Designing an antibody against an excisionase-family protein

The target is a DNA binding domain-containing protein of the excisionase family, from Desulfopila aestuarii DSM 18488. The site centers on a helix bearing histidine and arginine side chains, and on the loop leading into it.

Target sequence: MRSDYLEVSAVATRLNVSAHTVYRLIQRNKLESVNVGNKKAIRVLRSSLERFEENRKSQSLISVIY

Starting antibody Fv: VH: EVQLVQSGAEVKKPGESLRISCKGSGYTFTDYEITWVRQMPGKGLEWMGRILPKYDSTNYSPSFQGHVTISADKSISTAYLQWSSLKASDTAMYYCARDANGEYFPLDYWGQGTLVTVSS VL: DIQMTQSPSSLSASVGDRVTITCRASQSINIALNWYQQKPGKAPKLLIYAASSLQSGVPSRFSGSGSGTDFTLTISSLQPEDFATYYCQQDYDLDYDTFGQGTKVEIK

This is the structural model for those sequences.
Amino acid sequence: MRSDYLEVSAVATRLNVSAHTVYRLIQRNKLESVNVGNKKAIRVLRSSLERFEENRKSQSLISVIY
Amino acid sequence: EVQLVQSGAEVKKPGESLRISCKGSGYTFTDYEITWVRQMPGKGLEWMGRILPKYDSTNYSPSFQGHVTISADKSISTAYLQWSSLKASDTAMYYCARDANGEYFPLDYWGQGTLVTVSS
Amino acid sequence: DIQMTQSPSSLSASVGDRVTITCRASQSINIALNWYQQKPGKAPKLLIYAASSLQSGVPSRFSGSGSGTDFTLTISSLQPEDFATYYCQQDYDLDYDTFGQGTKVEIK
Repeated sequence: MRSDYLEVSAVATRLNVSAHTVYRLIQRNKLESVNVGNKKAIRVLRSSLERFEENRKSQSLISVIY
Repeated sequence: EVQLVQSGAEVKKPGESLRISCKGSGYTFTDYEITWVRQMPGKGLEWMGRILPKYDSTNYSPSFQGHVTISADKSISTAYLQWSSLKASDTAMYYCARDANGEYFPLDYWGQGTLVTVSS
Repeated sequence: DIQMTQSPSSLSASVGDRVTITCRASQSINIALNWYQQKPGKAPKLLIYAASSLQSGVPSRFSGSGSGTDFTLTISSLQPEDFATYYCQQDYDLDYDTFGQGTKVEIK
């Protein structure tokens, strides 16, 4: 079942980066997040992750021509 | 005015512990990362790692993972670099620097450096 | 792991000379390349970010160019205060930054 939100660890795995980098991307407004529950656990909006991935592809296309 | 002020020079012996500090002022400390950079005598700059104080999250260069601890105390706008057991090869100048938090992310402000000398 | 290689390792130049320093990345880093100046006994100072953007307060004789793997720092007319060591640094890698080994500019 697809969720609108992902855990930080799932985002880190998907992007092949450290969990620190996911927090870094949230801090820099490259990923959108919400706090959930009393512990204020951080979840990443799936739509923002998809936009981030698409923006990275667009920037790469300038340097790769088929 | 953005300033990063580091703790004073240290002379230590191998095996001793040490914590050096970097106090930020003139900006919102939790909005920016702090990076630590090593410079061995007569050598270039080496990226050691960074901390994001808002999330208490750290990332280390593979070369420094397990050798140092980076931490911060948000209540006093201070970042730390710490060794549990110093080696002679830790003799170096250590800088803290702030990662910019605008459109781009260079190291825009630097501390004055802390000289650490480790000798028998 | 992105390696940064500067060239030359050192150079000697006279006041008024045009100085060119290069930095090569082991893989494409787009424009994620910064330049720093360090004078003896001093902390590094940011000069150029995003390959070509001049940091506030830096003299216009400094300029940067390049994208991908090859980058250049140019000092159009060397001044006495420009004798220093210059470092490039990539911040393209999402996890780790890397500095070049440095280029020392000395008075001839």

HC and LC mark the antibody's heavy and light chains, each numbered sequentially rather than by an antibody scheme. All structures and binding outcomes here are computed predictions, not laboratory measurements.

The first mutant changes HC leucine 52 to tyrosine, asparagine 59 to leucine and alanine 100 to tryptophan. The originals touch target Tyr23 and Gln27, His20, and Arg28, respectively. The predicted outcome against the starting design is a large loss. No reliable pose emerges, though the added bulk may crowd the helix.

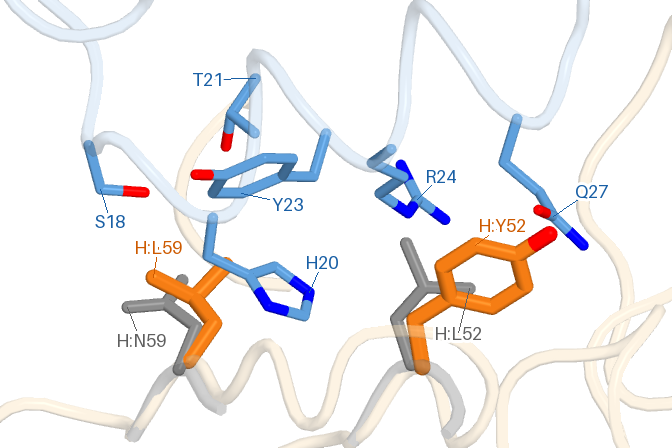
HC leucine 52 to tyrosine and asparagine 59 to leucine on the earlier pose, with old side chains gray, new ones orange, and target residues including His20, Tyr23 and Gln27 blue. Here and below, any dashes link polar atoms that lie close in one sampled model; the text goes by what most predictions agree on, which may be fewer bonds.

Next come HC aspartate 99 to glutamate, HC phenylalanine 105 to threonine and LC leucine 94 to proline. The aspartate pairs with target Arg24, the phenylalanine rests on Arg28, and the leucine contacts Val17, Thr21 and Arg56. Predicted binding is severely impaired. The placement is uncertain, but proline might disrupt the backbone hydrogen bond to target Thr21.

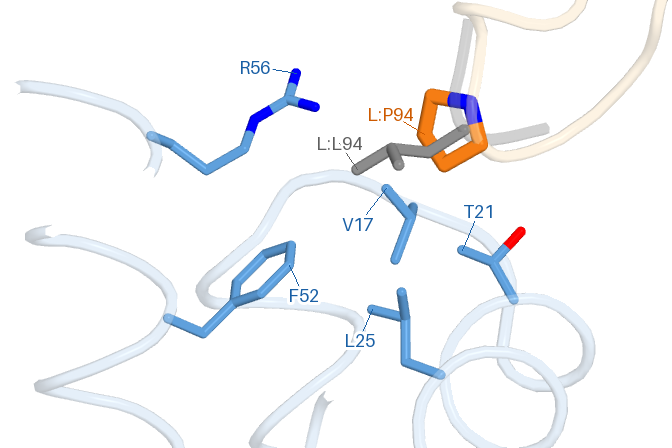
LC leucine 94 to proline on the earlier pose, with target Val17, Thr21 and Arg56.

Another mutant changes HC glutamate 33 to glutamine, asparagine 59 to glutamine and phenylalanine 105 to histidine. The glutamate forms salt bridges with target Arg24 and Arg28, while the others touch His20 and Arg28. Per the model, this probably lowers affinity. Lost charge pairing is plausible, with no dependable structure to confirm it.

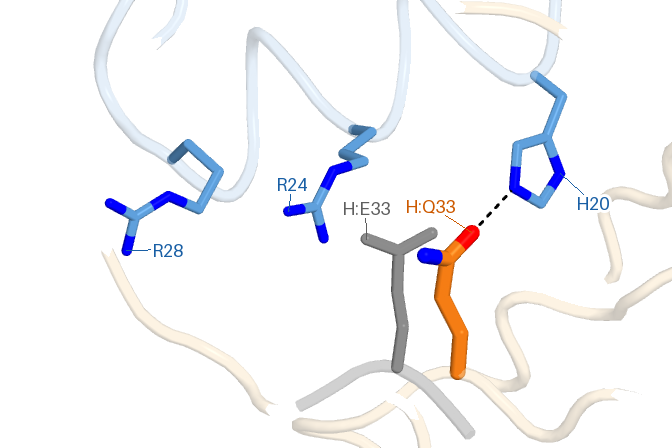
HC glutamate 33 to glutamine, with target His20, Arg24 and Arg28.

HC glutamate 33 to glutamine returns with HC threonine 58 to isoleucine and LC tyrosine 92 to alanine. The threonine's backbone bonds to target His20, and the tyrosine grazes Arg56. This mutant is expected to bind far worse. Its pose is unresolved, but both mutants neutralizing HC Glu33 lose, suggesting that its charge matters.

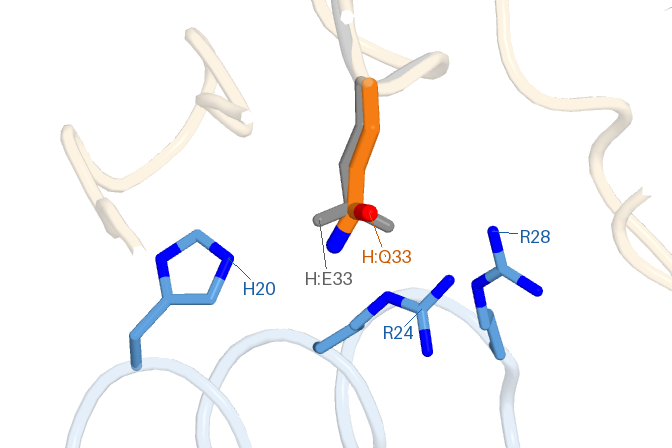
HC glutamate 33 to glutamine on the earlier pose, with target His20, Arg24 and Arg28.

Next are HC glutamate 103 to arginine and phenylalanine 105 to valine. The glutamate has no steady partner, and the phenylalanine lies against target Arg28. The pair seems favorable to predicted binding and becomes the running best. HC Arg103 and Gly102 make backbone hydrogen bonds to target Arg28, which releases HC Glu33 and Ala100. HC Val105 meets target Ile65, and LC Asn30 meets target Leu61. Reaching this hydrophobic C-terminal stretch may explain the gain.

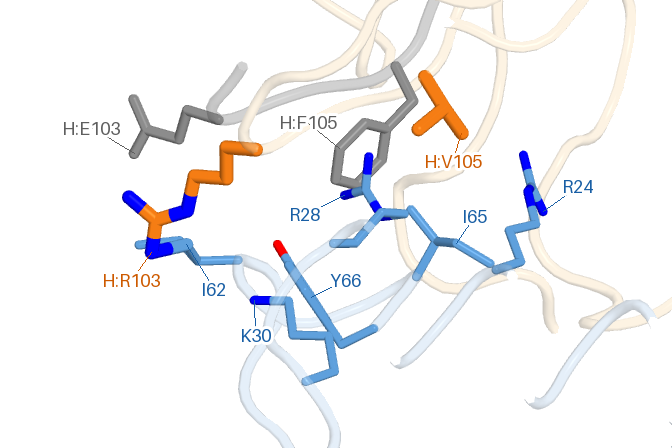
HC phenylalanine 105 to valine and glutamate 103 to arginine, with target Arg28, Ile65 and Tyr66.

On that background come HC arginine 50 to aspartate, HC asparagine 101 to glycine and LC aspartate 91 to leucine. The arginine presses against target His20 and the similarly charged Arg24, while the others skim Arg28 and Ile65, respectively. The combination is predicted to enhance affinity, and all three changes carry forward.

HC Asp50 now forms a salt bridge with target Arg24 and a hydrogen bond with His20. LC Leu91 nestles against target Ile65 and Tyr66, while HC Gly101 stays peripheral. HC Glu33 and Asp99 also pair with target Arg28. Turning repulsion into attraction and giving hydrophobic residues a nonpolar partner could both help, although neither is tested alone.

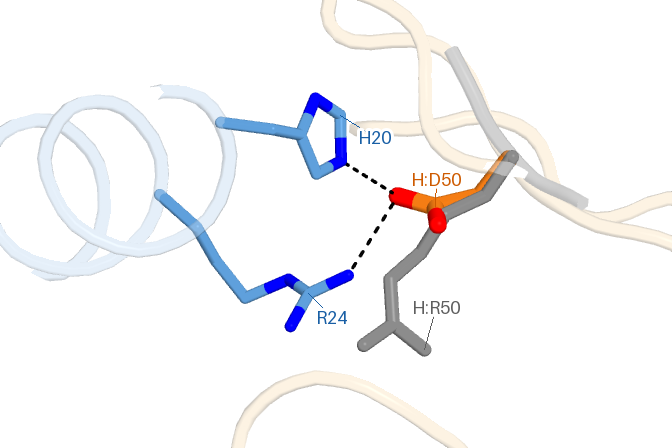
HC arginine 50 to aspartate, with target His20 and Arg24.

The following mutant changes HC proline 106 to valine and LC tyrosine 92 to asparagine. The proline sits against target Tyr66, and the tyrosine now brushes Ile65. Against the running best, the computed outcome is a large loss. The antibody shifts, HC Val106 finds no steady contact, and packing on target His20 and Arg24 loosens. Proline's rigidity may help hold the loop in place.

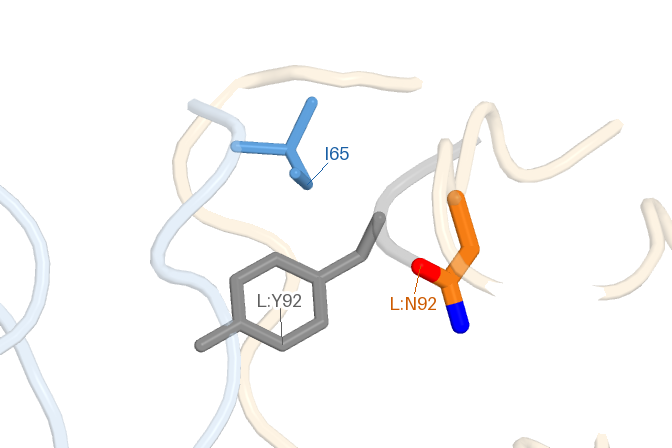
LC tyrosine 92 to asparagine, with the old binder laid onto the new pose beside target Ile65.

Then come HC aspartate 31 to glutamate, LC leucine 33 to valine and LC alanine 50 to aspartate. The HC position has a backbone hydrogen bond to target Gln27, and both LC positions bond likewise to Tyr66. Modelled binding is impaired. The Gln27 bond survives, but Tyr66 loses both changed LC residues, plus LC Asn34 and Tyr49. Its pocket may tolerate charge or reshaping poorly.

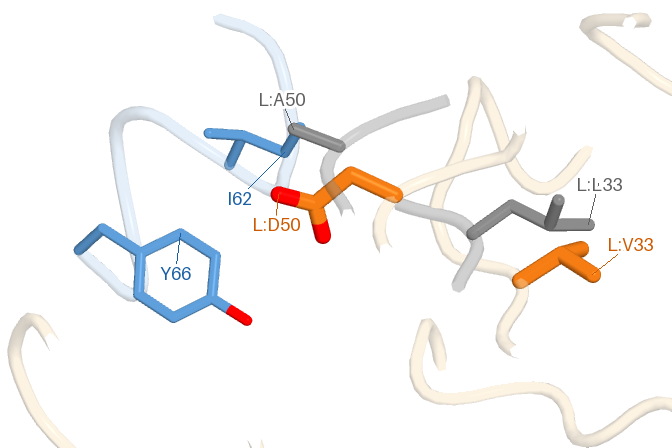
LC alanine 50 to aspartate and leucine 33 to valine, with target Ile62 and Tyr66.

Another mutant changes HC aspartates 31 and 99 to asparagine. They contact target Gln27 and Arg28, respectively. Per the model, affinity probably falls. HC Asn31 keeps its backbone bond, but HC Asn99 cannot form the salt bridge, the pose moves, and HC Glu33 leaves target Arg24. The missing charge at HC 99 is the likelier cause.

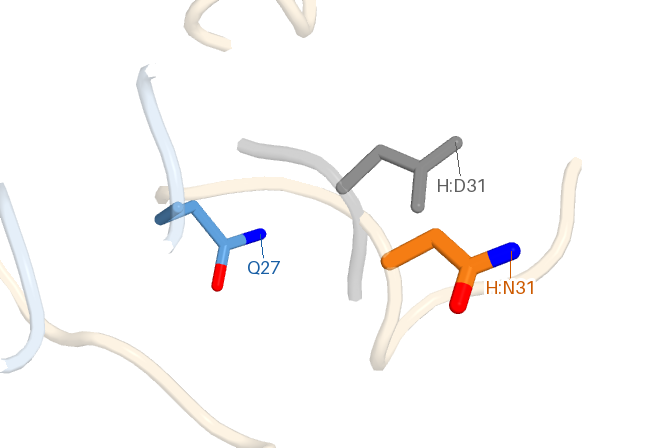
HC aspartate 31 to asparagine, with target Gln27.

Next are HC aspartate 50 to threonine, HC isoleucine 51 to asparagine and LC tyrosine 92 to phenylalanine. The aspartate holds target His20 and Arg24, while the others graze His20 and Ile65. This mutant is expected to bind much worse. LC Phe92 reaches target Leu61, but HC Thr50 hardly engages His20 or Arg24, consistent with an acid being valuable there.

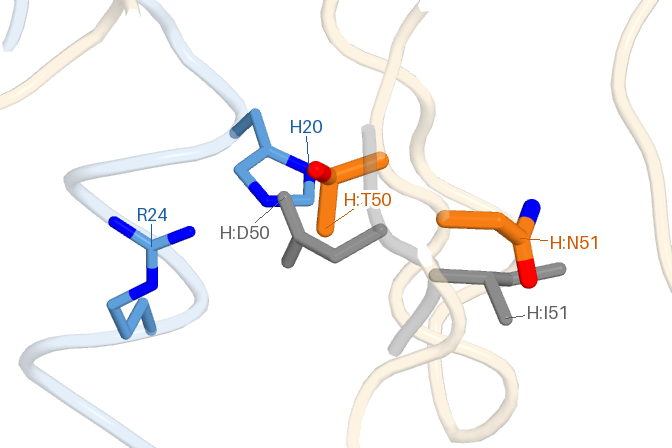
HC aspartate 50 to threonine and isoleucine 51 to asparagine, with target His20 and Arg24.

HC serine 57 to tyrosine comes with LC leucine 94 to aspartate. The serine hydrogen-bonds to target His20, and the leucine covers Val17 while its backbone bonds to Thr21 and Arg24. The pair seems highly unfavorable to predicted binding. No trustworthy pose results, though crowding His20 or putting charge on a hydrophobic patch could be responsible.

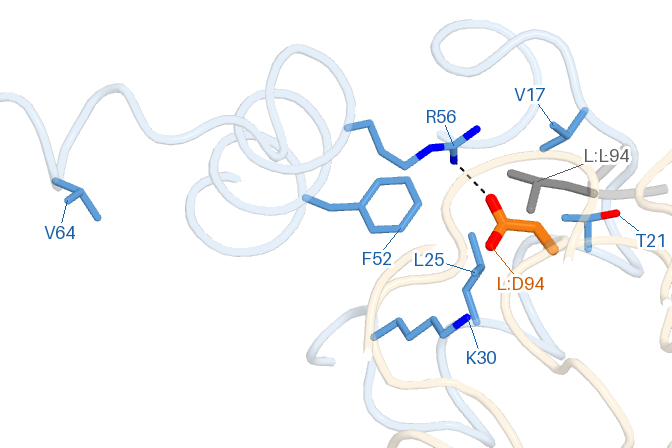
LC leucine 94 to aspartate, with target Val17, Thr21, Leu25 and Phe52.

The next changes are HC aspartate 31 to glutamine, HC glycine 102 to valine and LC isoleucine 31 to valine. The originals contact target Gln27, Ile65 and Ile62, respectively. The set is predicted to roughly preserve affinity, and the running best stays. HC Val102 loses the backbone bond to target Ile65, but the other two positions keep their contacts, which may be enough.

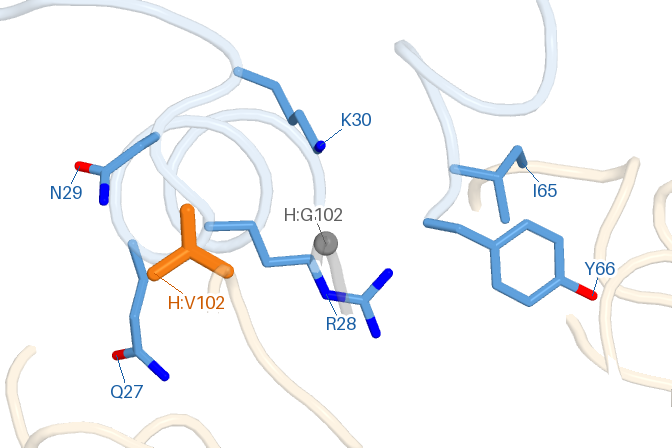
HC glycine 102 to valine, with target Gln27, Arg28, Asn29 and Ile65.

LC tyrosine 92 to arginine and leucine 94 to glycine replace side chains that skim target Ile65 and cover Val17. The predicted outcome is a large loss. In a shifted pose, LC Gly94 keeps its backbone bonds but loses the packing, and LC Arg92 approaches target Arg56. Both lost packing and charge repulsion may contribute.

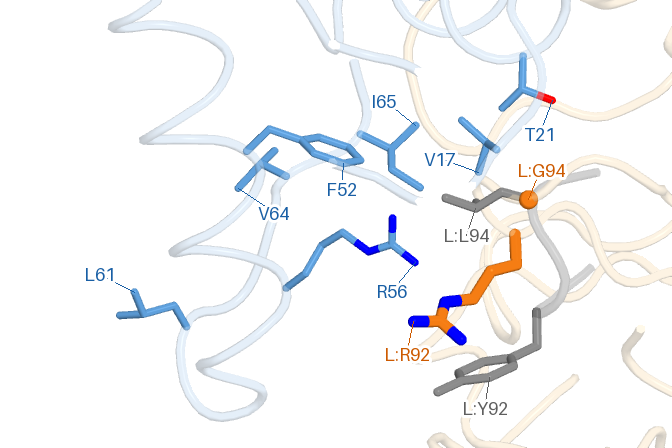
LC leucine 94 to glycine and tyrosine 92 to arginine, with target Val17, Thr21, Arg56 and Ile65.

Another mutant combines HC aspartate 99 to glutamate, HC arginine 103 to lysine and LC tyrosine 49 to asparagine. The aspartate pairs with target Arg28, the arginine brushes Tyr66, and the framework tyrosine lies against Tyr66. Computed binding is impaired. HC Glu99 retains the salt bridge, but HC Lys103 and LC positions 34, 49 and 50 lose target Tyr66, pointing to a disrupted pocket.

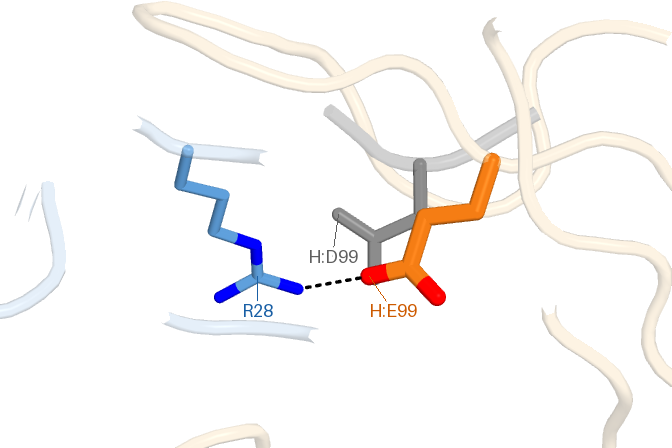
HC aspartate 99 to glutamate, with target Arg28.

HC lysine 54 to glutamate comes with LC leucine 33 to glutamine and LC tyrosine 92 to valine. The lysine grazes target Gln27, the leucine's backbone bonds to Tyr66, and the tyrosine skims Ile65. Per the model, affinity probably drops sharply. HC Glu54 stays marginal, and both changed LC residues lose contact. LC Leu94 gains packing on target Leu61, Ile62 and Ile65, apparently too little to offset the weakened hold on Tyr66.

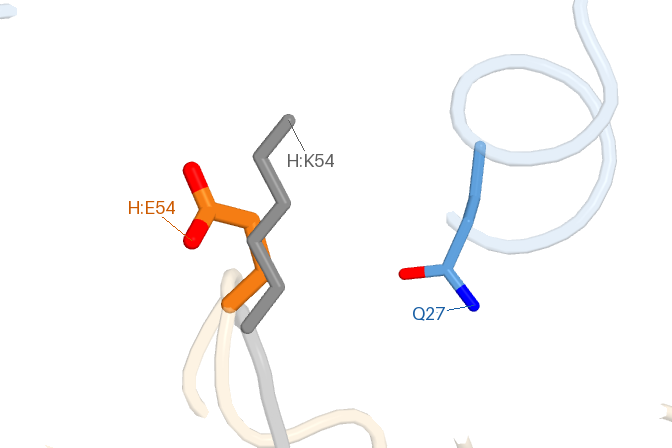
HC lysine 54 to glutamate, with target Gln27.

The overall best carries HC arginine 50 to aspartate, asparagine 101 to glycine, glutamate 103 to arginine and phenylalanine 105 to valine, plus LC aspartate 91 to leucine. It is predicted to bind far better than the start, with moderate confidence in its interface.

Final sequence: VH: EVQLVQSGAEVKKPGESLRISCKGSGYTFTDYEITWVRQMPGKGLEWMGDILPKYDSTNYSPSFQGHVTISADKSISTAYLQWSSLKASDTAMYYCARDAGGRYVPLDYWGQGTLVTVSS VL: DIQMTQSPSSLSASVGDRVTITCRASQSINIALNWYQQKPGKAPKLLIYAASSLQSGVPSRFSGSGSGTDFTLTISSLQPEDFATYYCQQLYDLDYDTFGQGTKVEIK

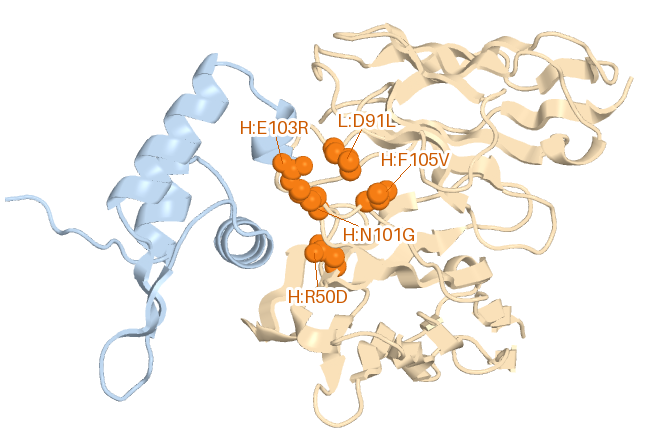
The final complex, with the target pale blue, the binder pale orange and the changed side chains as orange spheres.

The predictions favor acids at HC 33, 50 and 99 facing target Arg24 and Arg28, with compact polar residues such as HC Ser57 around target His20. HC Leu52 and Tyr55 supply packing against target Tyr23. At the target's Val17 and Ser18 loop, the favored design has hydrophobic LC Leu94 and hydrogen-bonding LC Asp95. Around target Ile65 and Tyr66, it has an uncharged pocket built from HC Pro106 and LC Leu33, Asn34, Tyr49, Ala50 and Leu91.

The predictions disfavor neutralizing those acids, placing positive charge against the target's arginines, removing the LC Leu94 side chain and disturbing the pocket for target Tyr66. Every mutant replacing LC Tyr92 also fares far worse, which its slight contacts do not explain. Because the changes always come in groups, each of these preferences remains an inference.